Client: The target is a nuclear transport factor 2 family protein: MNTPTDTLNRYFSLSNTAGQNGQDFTELIKLFASEATITSGRGETAKGIDGIQDFFRTFFARNTELHHVWNTRRVDSTQYAVDWAVAGRSAAGKVFAITGTDTATLNADNRITSLLVEVH

The starting binder is a nanobody, numbered sequentially along its chain: QVQLQESGGGLVQAGGSLRLSCAASGRSLSNYPMGWYRQAPGKEREFVATILSKDVTKYADSVKGRFTISRDNAKNTVYLQMNSLKPEDTAVYYCAAEGEESYSLFFTEEDMAYWGQGTQVTVSS

In silico complex, binder last:
């Protein structure tokens, strides 16, 4: 039996490799509930498995190398927050280092139902 | 320094086709997201299509299956093939490119740093 923290740890670990590994991409998508949403701090939203697949295909096409570190914390009875940092390389070759905070809600099966991604 | 110039607009009958071109100058835009937006009179500008690469494209729902975005990196040019045109497609079409300094989770208008002057597409019934 996995915990919400196990799901989120796997999410960030797979985010490092899913752009170059089709099996890891499949496993990343499986972490989401069928009607899940990913939302940016500006309100852009990907919805459902098709929308989330499109989001990650685009994200990994734009960011060809990623290396995350993160800390997960419980916010309240239903929500978790993850403070993260990523070093990466864009498709245009730009090296970057960015921090952010994700806020996640998970269901009883420990799948993500909503993910808010706030880039700092 | 980067300049975008659209061409290929015009008047066409409903059901017809047009191909828009967007030539970029000043810098190669290979591997930068580029896209098309449109604005009809009295309406807000809306997203049409974005391309990063041959296999990484996104379309507005209203144009899926009818419009195809493509790019030719050797010519530094992006295209919009518009088929099965409807009167609702009448608008000024703008080419746009993301800035070099942006980091973004989504293809979004707010990250577009370079814009063309626009080309008119008019679809008659």
């Amino acid at each position: 039996m996995n915990t919400p923290t196990d799901t989120l740890n796997r999410y960030f670990s797979l985010s490092n490799t899913a752009g170059q590994n089709g099996q890891d991409f499949t496993e990343l998508i499986k972490l989401f509930a069928s009607e899940a949403t990913i939302t940016s701090g500006r309100g852009e939203t990907a919805k459902g498995i098709d929308g989330i697949q499109d989001f990650f295909r685009t994200f990994f096409a734009r960011n060809t190398e990623l290396h995350h570190v993160w800390n997960t914390r419980r916010v309240d009875s239903t929500q978790y927050a993850v403070d993260w940092a990523v070093a990466g390389r864009s498709a245009a070759g730009k090296v970057f280092a960015i921090t952010g905070t994700d806020t996640a809600t998970l269901n009883a099966d420990n799948r993500i139902t909503s993910l808010l991604v706030e880039v700092h | 320094q980067v300049q975008l110039q659209e061409s290929g607009g015009g008047l066409v009958q409903a059901g017809g086709s047009l191909r828009l071109s967007c030539a970029a100058s000043g810098r190669s835009l290979s591997n930068y997201p580029m896209g098309w937006y449109r604005q009809a009179p009295g309406k807000e500008r809306e997203f049409v299509a974005t391309i990063l690469s041959k296999d990484v494209t996104k379309y507005a729902d209203s144009v899926k299956g009818r419009f195809t975005i493509s790019r030719d990196n050797a010519k530094n040019t992006v295209y919009l093939q518009m088929n099965s045109l409807k009167p609702e497609d009448t608008a000024v079409y703008y080419c746009a490119a993301e800035g070099e300094e942006s980091y973004s989770l989504f293809f979004t208008e707010e990250d577009m740093a370079y814009w063309g002057q626009g080309t008119q597409v008019t679809v008659s019934s």

Consultant: All the structures and binding outcomes we discuss are computed predictions rather than measurements.

Client: Could you help me understand the effect of A113G on how well the binder recognises the target?

Consultant: Predicted recognition improves, and this becomes the template, the design that further substitutions build on. Neither alanine nor glycine at this CDR3 position contacts the target steadily. Elsewhere, binder Lys58 gains a salt bridge to target Asp54, binder Ser104 gains a hydrogen bond to target Arg62, and packing shifts around target Thr58 and Ala61. Glycine's flexibility may let the loop settle differently.

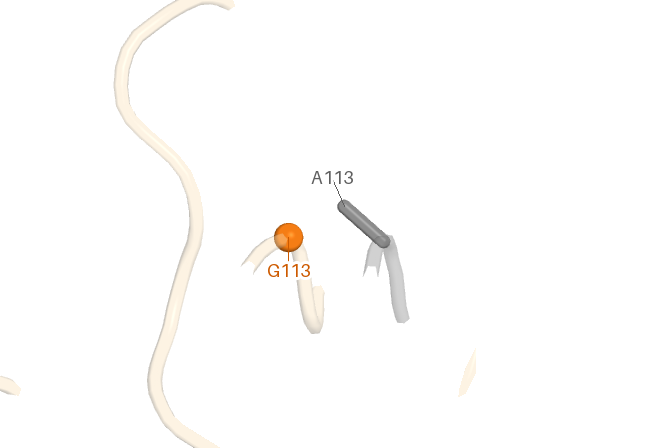
A113G, with no target residue near enough to draw; close-ups show old side chains in gray, new ones in orange and target residues in blue. Throughout, dashed lines are the polar contacts of just the one model drawn; the text counts only contacts that most of the models share.

Client: Is binding diminished in the variant with N31L and L105F?

Consultant: Yes, predicted binding is greatly diminished, so the template stands. In CDR1, residue 31 moves from target Ala91 to Ala61. In CDR3, Phe105 keeps target Phe55, Phe59 and Val117, but trades Ser40 for Ile38 and loses a backbone hydrogen bond to Arg62. Binder Phe106 also loses its backbone bond to target Arg42. The ring may crowd the loop, though either substitution could be responsible.

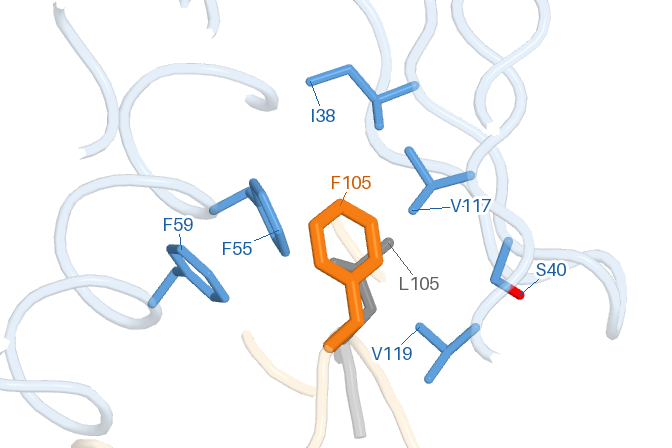
L105F among target Ile38, Ser40, Phe55, Phe59 and Val117.

Client: Does T108S give better affinity than the template has?

Consultant: No, poorer predicted affinity. Binder Thr108 rests against target Glu44, whereas serine hydrogen-bonds to it. Among other shifts, binder Tyr103 leaves target Phe59, and binder Phe106 loses its backbone bond to target Arg42. Threonine's methyl group may help hold CDR3 in shape, and we keep it.

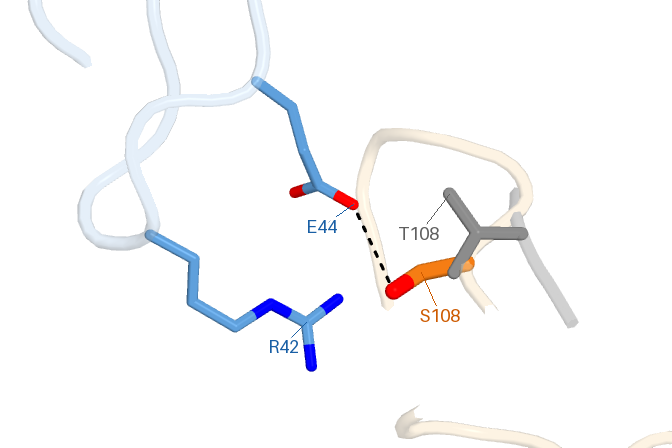
T108S beside target Arg42 and Glu44.

Client: In which direction do L105V and L107 in place of phenylalanine, that is F107L, push binding?

Consultant: Upward, in the prediction, and both join the template. Binder Val105 still meets target Ser40, Phe55 and Val117, while giving up Phe59 and the backbone bond to Arg62. Binder Leu107 lies against target Arg62 as phenylalanine did, and binder Leu52 regains target Ala61. Smaller hydrophobic side chains may fit more comfortably, but this step cannot divide the credit.

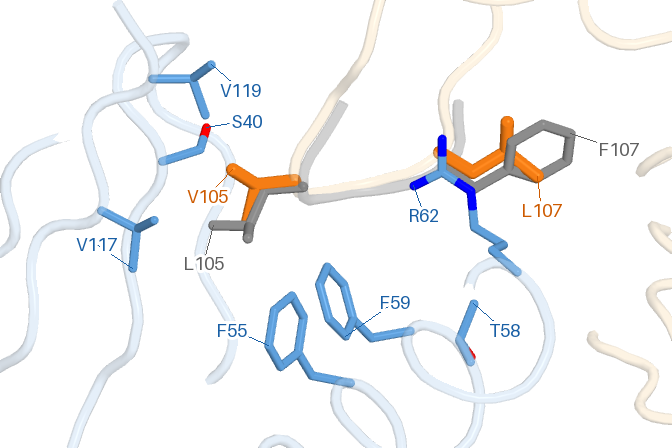
L105V and F107L with target Ser40, Phe55, Phe59, Arg62 and Val117.

Client: We are deciding which designs to keep, so should the F106T variant bind worse than the template?

Consultant: Yes, it is expected to bind far worse. Binder Phe106 spans target Ser40, Glu44, Thr45, Ala46 and Phe55, and its backbone bonds to Arg42. Threonine retains only Glu44, which binder Thr108 now stops touching. A small polar side chain apparently cannot cover this broad patch.

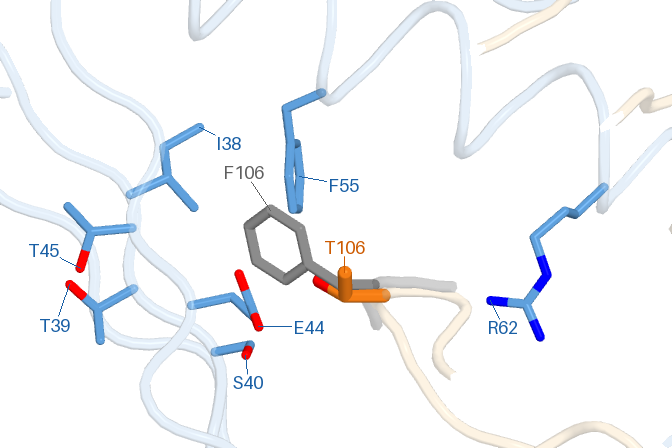
F106T near target Ser40, Glu44, Thr45 and Phe55.

Client: What effect does F106H have on recognition?

Consultant: Predicted recognition suffers badly. The variant has no reliably modelled placement, so I cannot describe its contacts. Histidine is aromatic but smaller and more polar than phenylalanine, which suggests that a ring alone is not enough.

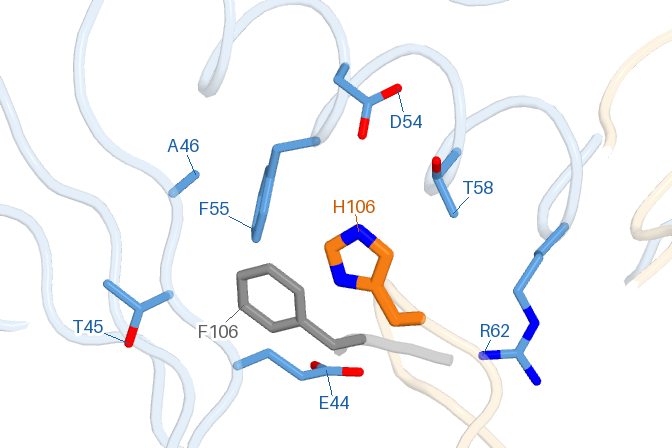
F106H in a tentative placement near target Glu44, Thr45, Ala46 and Phe55.

Client: Is binding diminished in the E98Q variant?

Consultant: Yes, sharply, according to the prediction. Glu98 in CDR3 forms a salt bridge with target Arg62, while glutamine only grazes it. Hydrogen bonds from binder Ser104 to that arginine and from the binder's Glu100 backbone to target Lys94 also go, and new contacts by binder Ser102 and Val105 do not compensate. Glutamine is nearly the same size, so the charge is probably what matters.

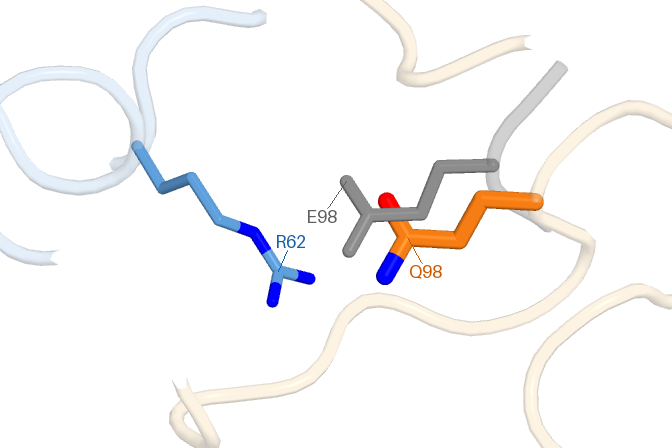
E98Q beside target Arg62.

Client: Does Y103W give better affinity than the template has?

Consultant: No, predicted affinity is about equal, so tyrosine stays. Both CDR3 rings sit against target Phe59, Phe96, Ile98 and Val119. Tryptophan also touches and hydrogen-bonds to target Asn63, without evident benefit. This hydrophobic patch seems to accept either large aromatic.

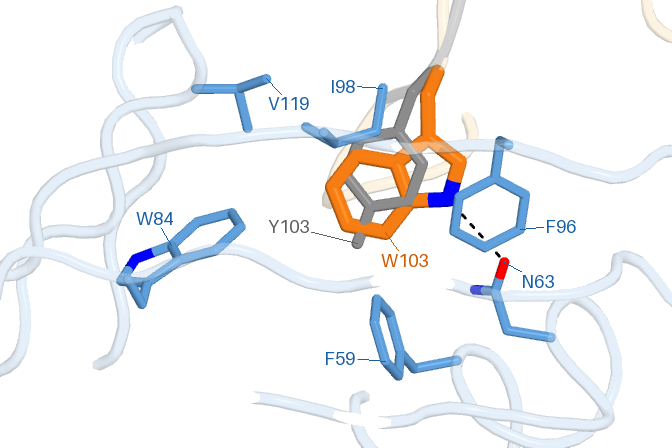
Y103W among target Phe59, Asn63, Phe96, Ile98 and Val119.

Client: In which direction does K58L push binding?

Consultant: Downward, as modelled. Lys58 in CDR2 pairs with target Asp54 and lies along target Thr58. Leucine cannot make the salt bridge and hardly reaches the threonine. Lysine's length and positive charge both appear to suit this part of the target helix, so it stays.

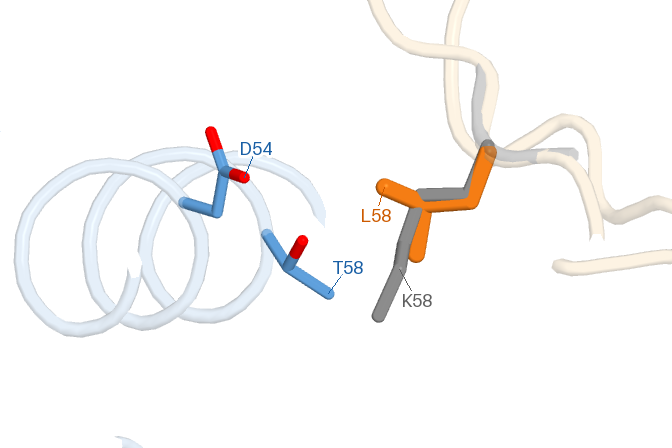
K58L facing target Asp54 and Thr58.

Client: Should the variant with N31S and F106I bind worse than the template?

Consultant: Yes, it is predicted to bind worse. Binder residue 31 shifts from target Ala91 to Ala92. Binder Ile106 keeps target Ser40 and Phe55, but turns from Glu44, Thr45 and Ala46 toward Phe59 and Val117, losing the backbone bond to Arg42. Binder Tyr103 gains hydrogen bonds, while binder Lys58 loses its salt bridge. I suspect the missing ring, given the other results at 106, but N31S may contribute.

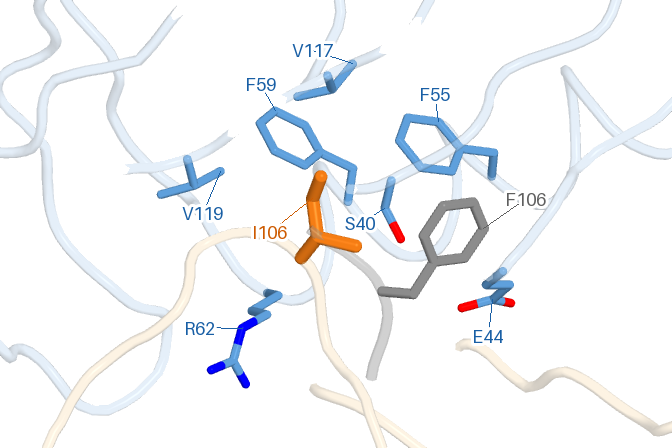
F106I with target Ser40, Glu44, Phe55, Phe59 and Val117.

Client: I wonder how F106L affects recognition.

Consultant: It suffers greatly in the prediction. No dependable bound arrangement emerges, so contacts cannot explain the loss. Since leucine is hydrophobic too, I infer that the patch around target Ser40 and Phe55 also needs phenylalanine's broad, flat shape.

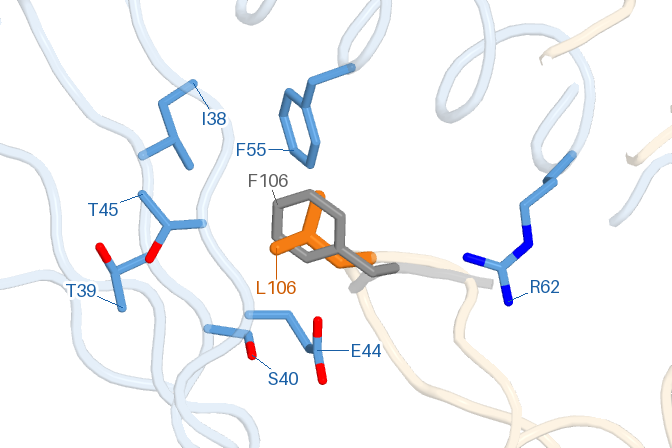
F106L in a tentative placement near target Ser40, Glu44, Thr45 and Phe55.

Client: Is binding diminished with Y103W and S104Q together?

Consultant: Yes, computed binding is much diminished. Binder Trp103 keeps target Phe96, Ile98 and Val119 but misses Phe59. Binder Gln104 keeps the backbone bond to target Arg62 but lacks serine's side-chain bond, and binder Val105 slips off target Val117. Because Y103W alone changes little, suspicion falls on the longer glutamine, or on the combination.

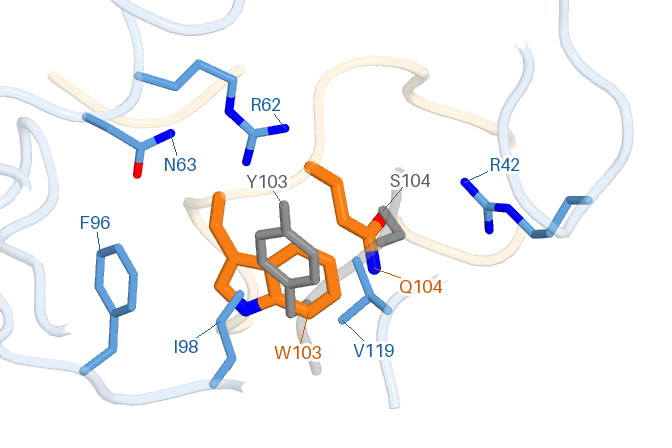
Y103W and S104Q near target Arg62, Phe96, Ile98 and Val119, with the old binder overlaid on the new pose.

Client: Does L52W give better affinity than the template has?

Consultant: No, about equal predicted affinity, so the template is unchanged. Tryptophan at this CDR2 position covers the same target residues as leucine: Thr58, Ala61 and Arg62. Binder Ser102 adds a backbone bond to target Lys94. There seems to be room on this helix face, but bulk alone brings no reward.

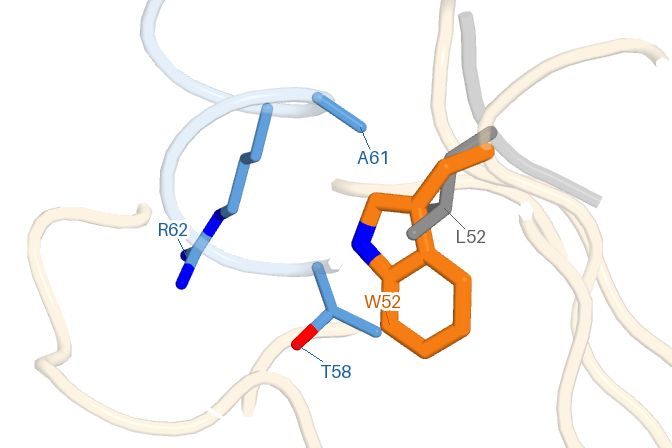
L52W against target Thr58, Ala61 and Arg62.

Client: Which way does V105I push binding?

Consultant: Downward, the prediction says. Binder Ile105 keeps target Ser40, Phe55 and Val117, adding Phe59 and a backbone bond to Arg62. However, binder Ser104 switches its side-chain hydrogen bond from target Arg62 to Arg42. The extra carbon may nudge the loop out of position, costing more than the added contacts return.

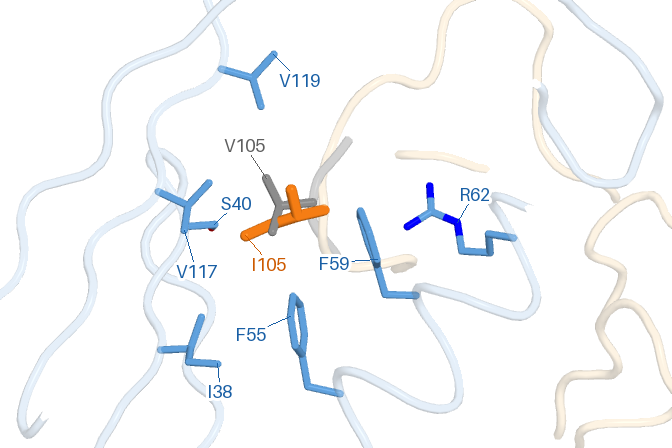
V105I among target Ser40, Phe55, Phe59, Arg62 and Val117.

Client: May I ask whether the L52Y variant should bind worse than the template?

Consultant: No, it is predicted to bind better, and it becomes the template. Binder Tyr52 retains leucine's contacts with target Thr58, Ala61 and Arg62, while binder Thr57 gains a backbone hydrogen bond to target Arg57. Tyrosine may seat CDR2 better along the helix, though its own contacts do not explain why it helps when tryptophan does not.

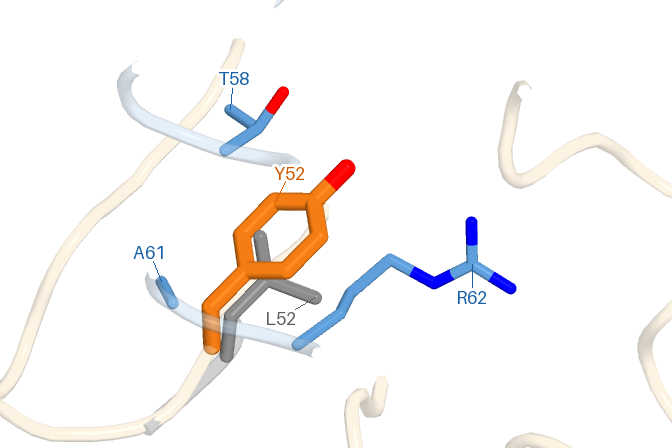
L52Y against target Thr58, Ala61 and Arg62.

Client: Could you explain the effect of S102D with S104Y on recognition?

Consultant: Predicted recognition suffers severely. Binder residue 102 stays peripheral, brushing target Arg62 instead of Lys94. Binder Tyr104 gives up serine's side-chain bond to target Arg62, reaches target Phe59, Trp84, Val86, Phe96, Ile98 and Val119, and hydrogen-bonds to His68. Binder Ser53 and Val105 lose their bonds to the target helix. The new ring may compete for the patch that binder Tyr103 occupies, but this step isolates neither substitution.

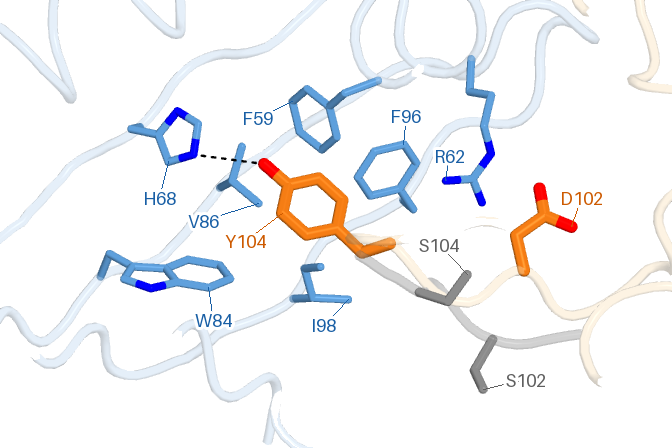
S102D and S104Y with target Phe59, Arg62, His68, Trp84 and Phe96.

Client: Is binding diminished in the L107W variant?

Consultant: Yes, modelled binding falls steeply. Like leucine, binder Trp107 lies against target Arg62, but binder Ser53, Glu100 and Ser104 lose hydrogen bonds to target Ala61, Lys94 and Arg62, respectively. Binder Glu110 also comes close to target Glu44, a like charge. The large ring probably distorts its surroundings, so leucine stays.

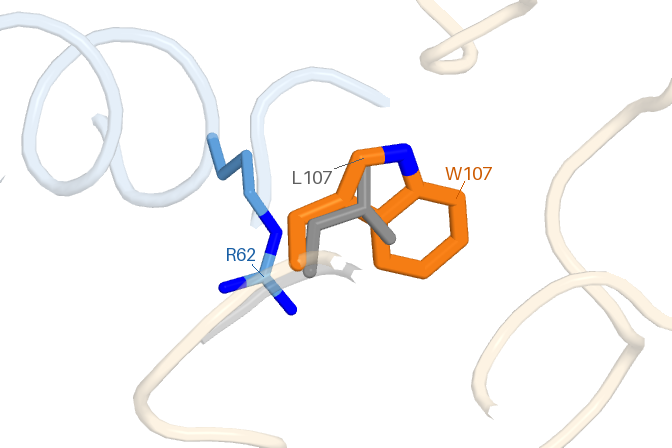
L107W beside target Arg62.

Client: Which design is best overall?

Consultant: The one carrying L52Y, L105V, F107L and A113G. It is predicted to bind far better than the start, with a confidently modelled interface: QVQLQESGGGLVQAGGSLRLSCAASGRSLSNYPMGWYRQAPGKEREFVATIYSKDVTKYADSVKGRFTISRDNAKNTVYLQMNSLKPEDTAVYYCAAEGEESYSVFLTEEDMGYWGQGTQVTVSS

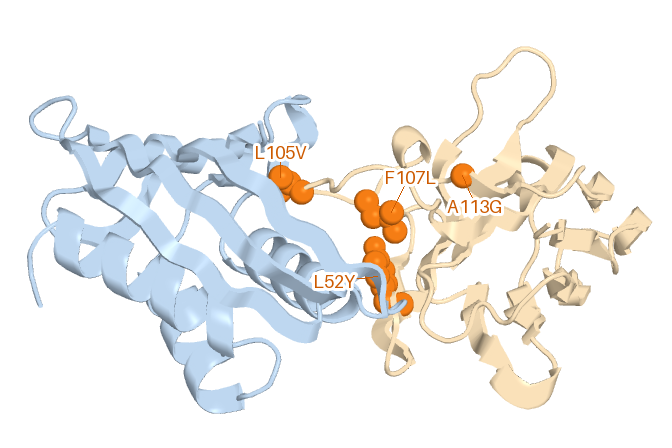
The whole final complex, with the target in pale blue, the binder in pale orange and side chains that differ from the start as orange spheres.

Client: What does this target want from a binder?

Consultant: The predictions favor a closely fitted hydrophobic CDR3. Binder position 106 wants phenylalanine, spanning target Ser40, Glu44 to Ala46, and Phe55. Binder position 103 accepts tyrosine or tryptophan against the patch around target Phe96. Modest side chains suit binder 105 and 107, with valine and leucine favored as a pair, while threonine at 108 and glycine at 113 may help shape the loop.

They also favor surrounding target Arg62 with a negative charge at binder 98 and a small hydroxyl side chain at 104. In CDR2, they prefer tyrosine at 52 against the helix and lysine at 58 opposite target Asp54. Binder Glu110 and Asp111 form salt bridges with target Arg42, although no step tests them.

On these predictions, avoid replacing binder Phe106, removing the charges at 98 or 58, or adding bulk at 105, 107 and probably 104. Extra contacts do not seem to pay when they disturb the hydrogen bonds around target Arg62.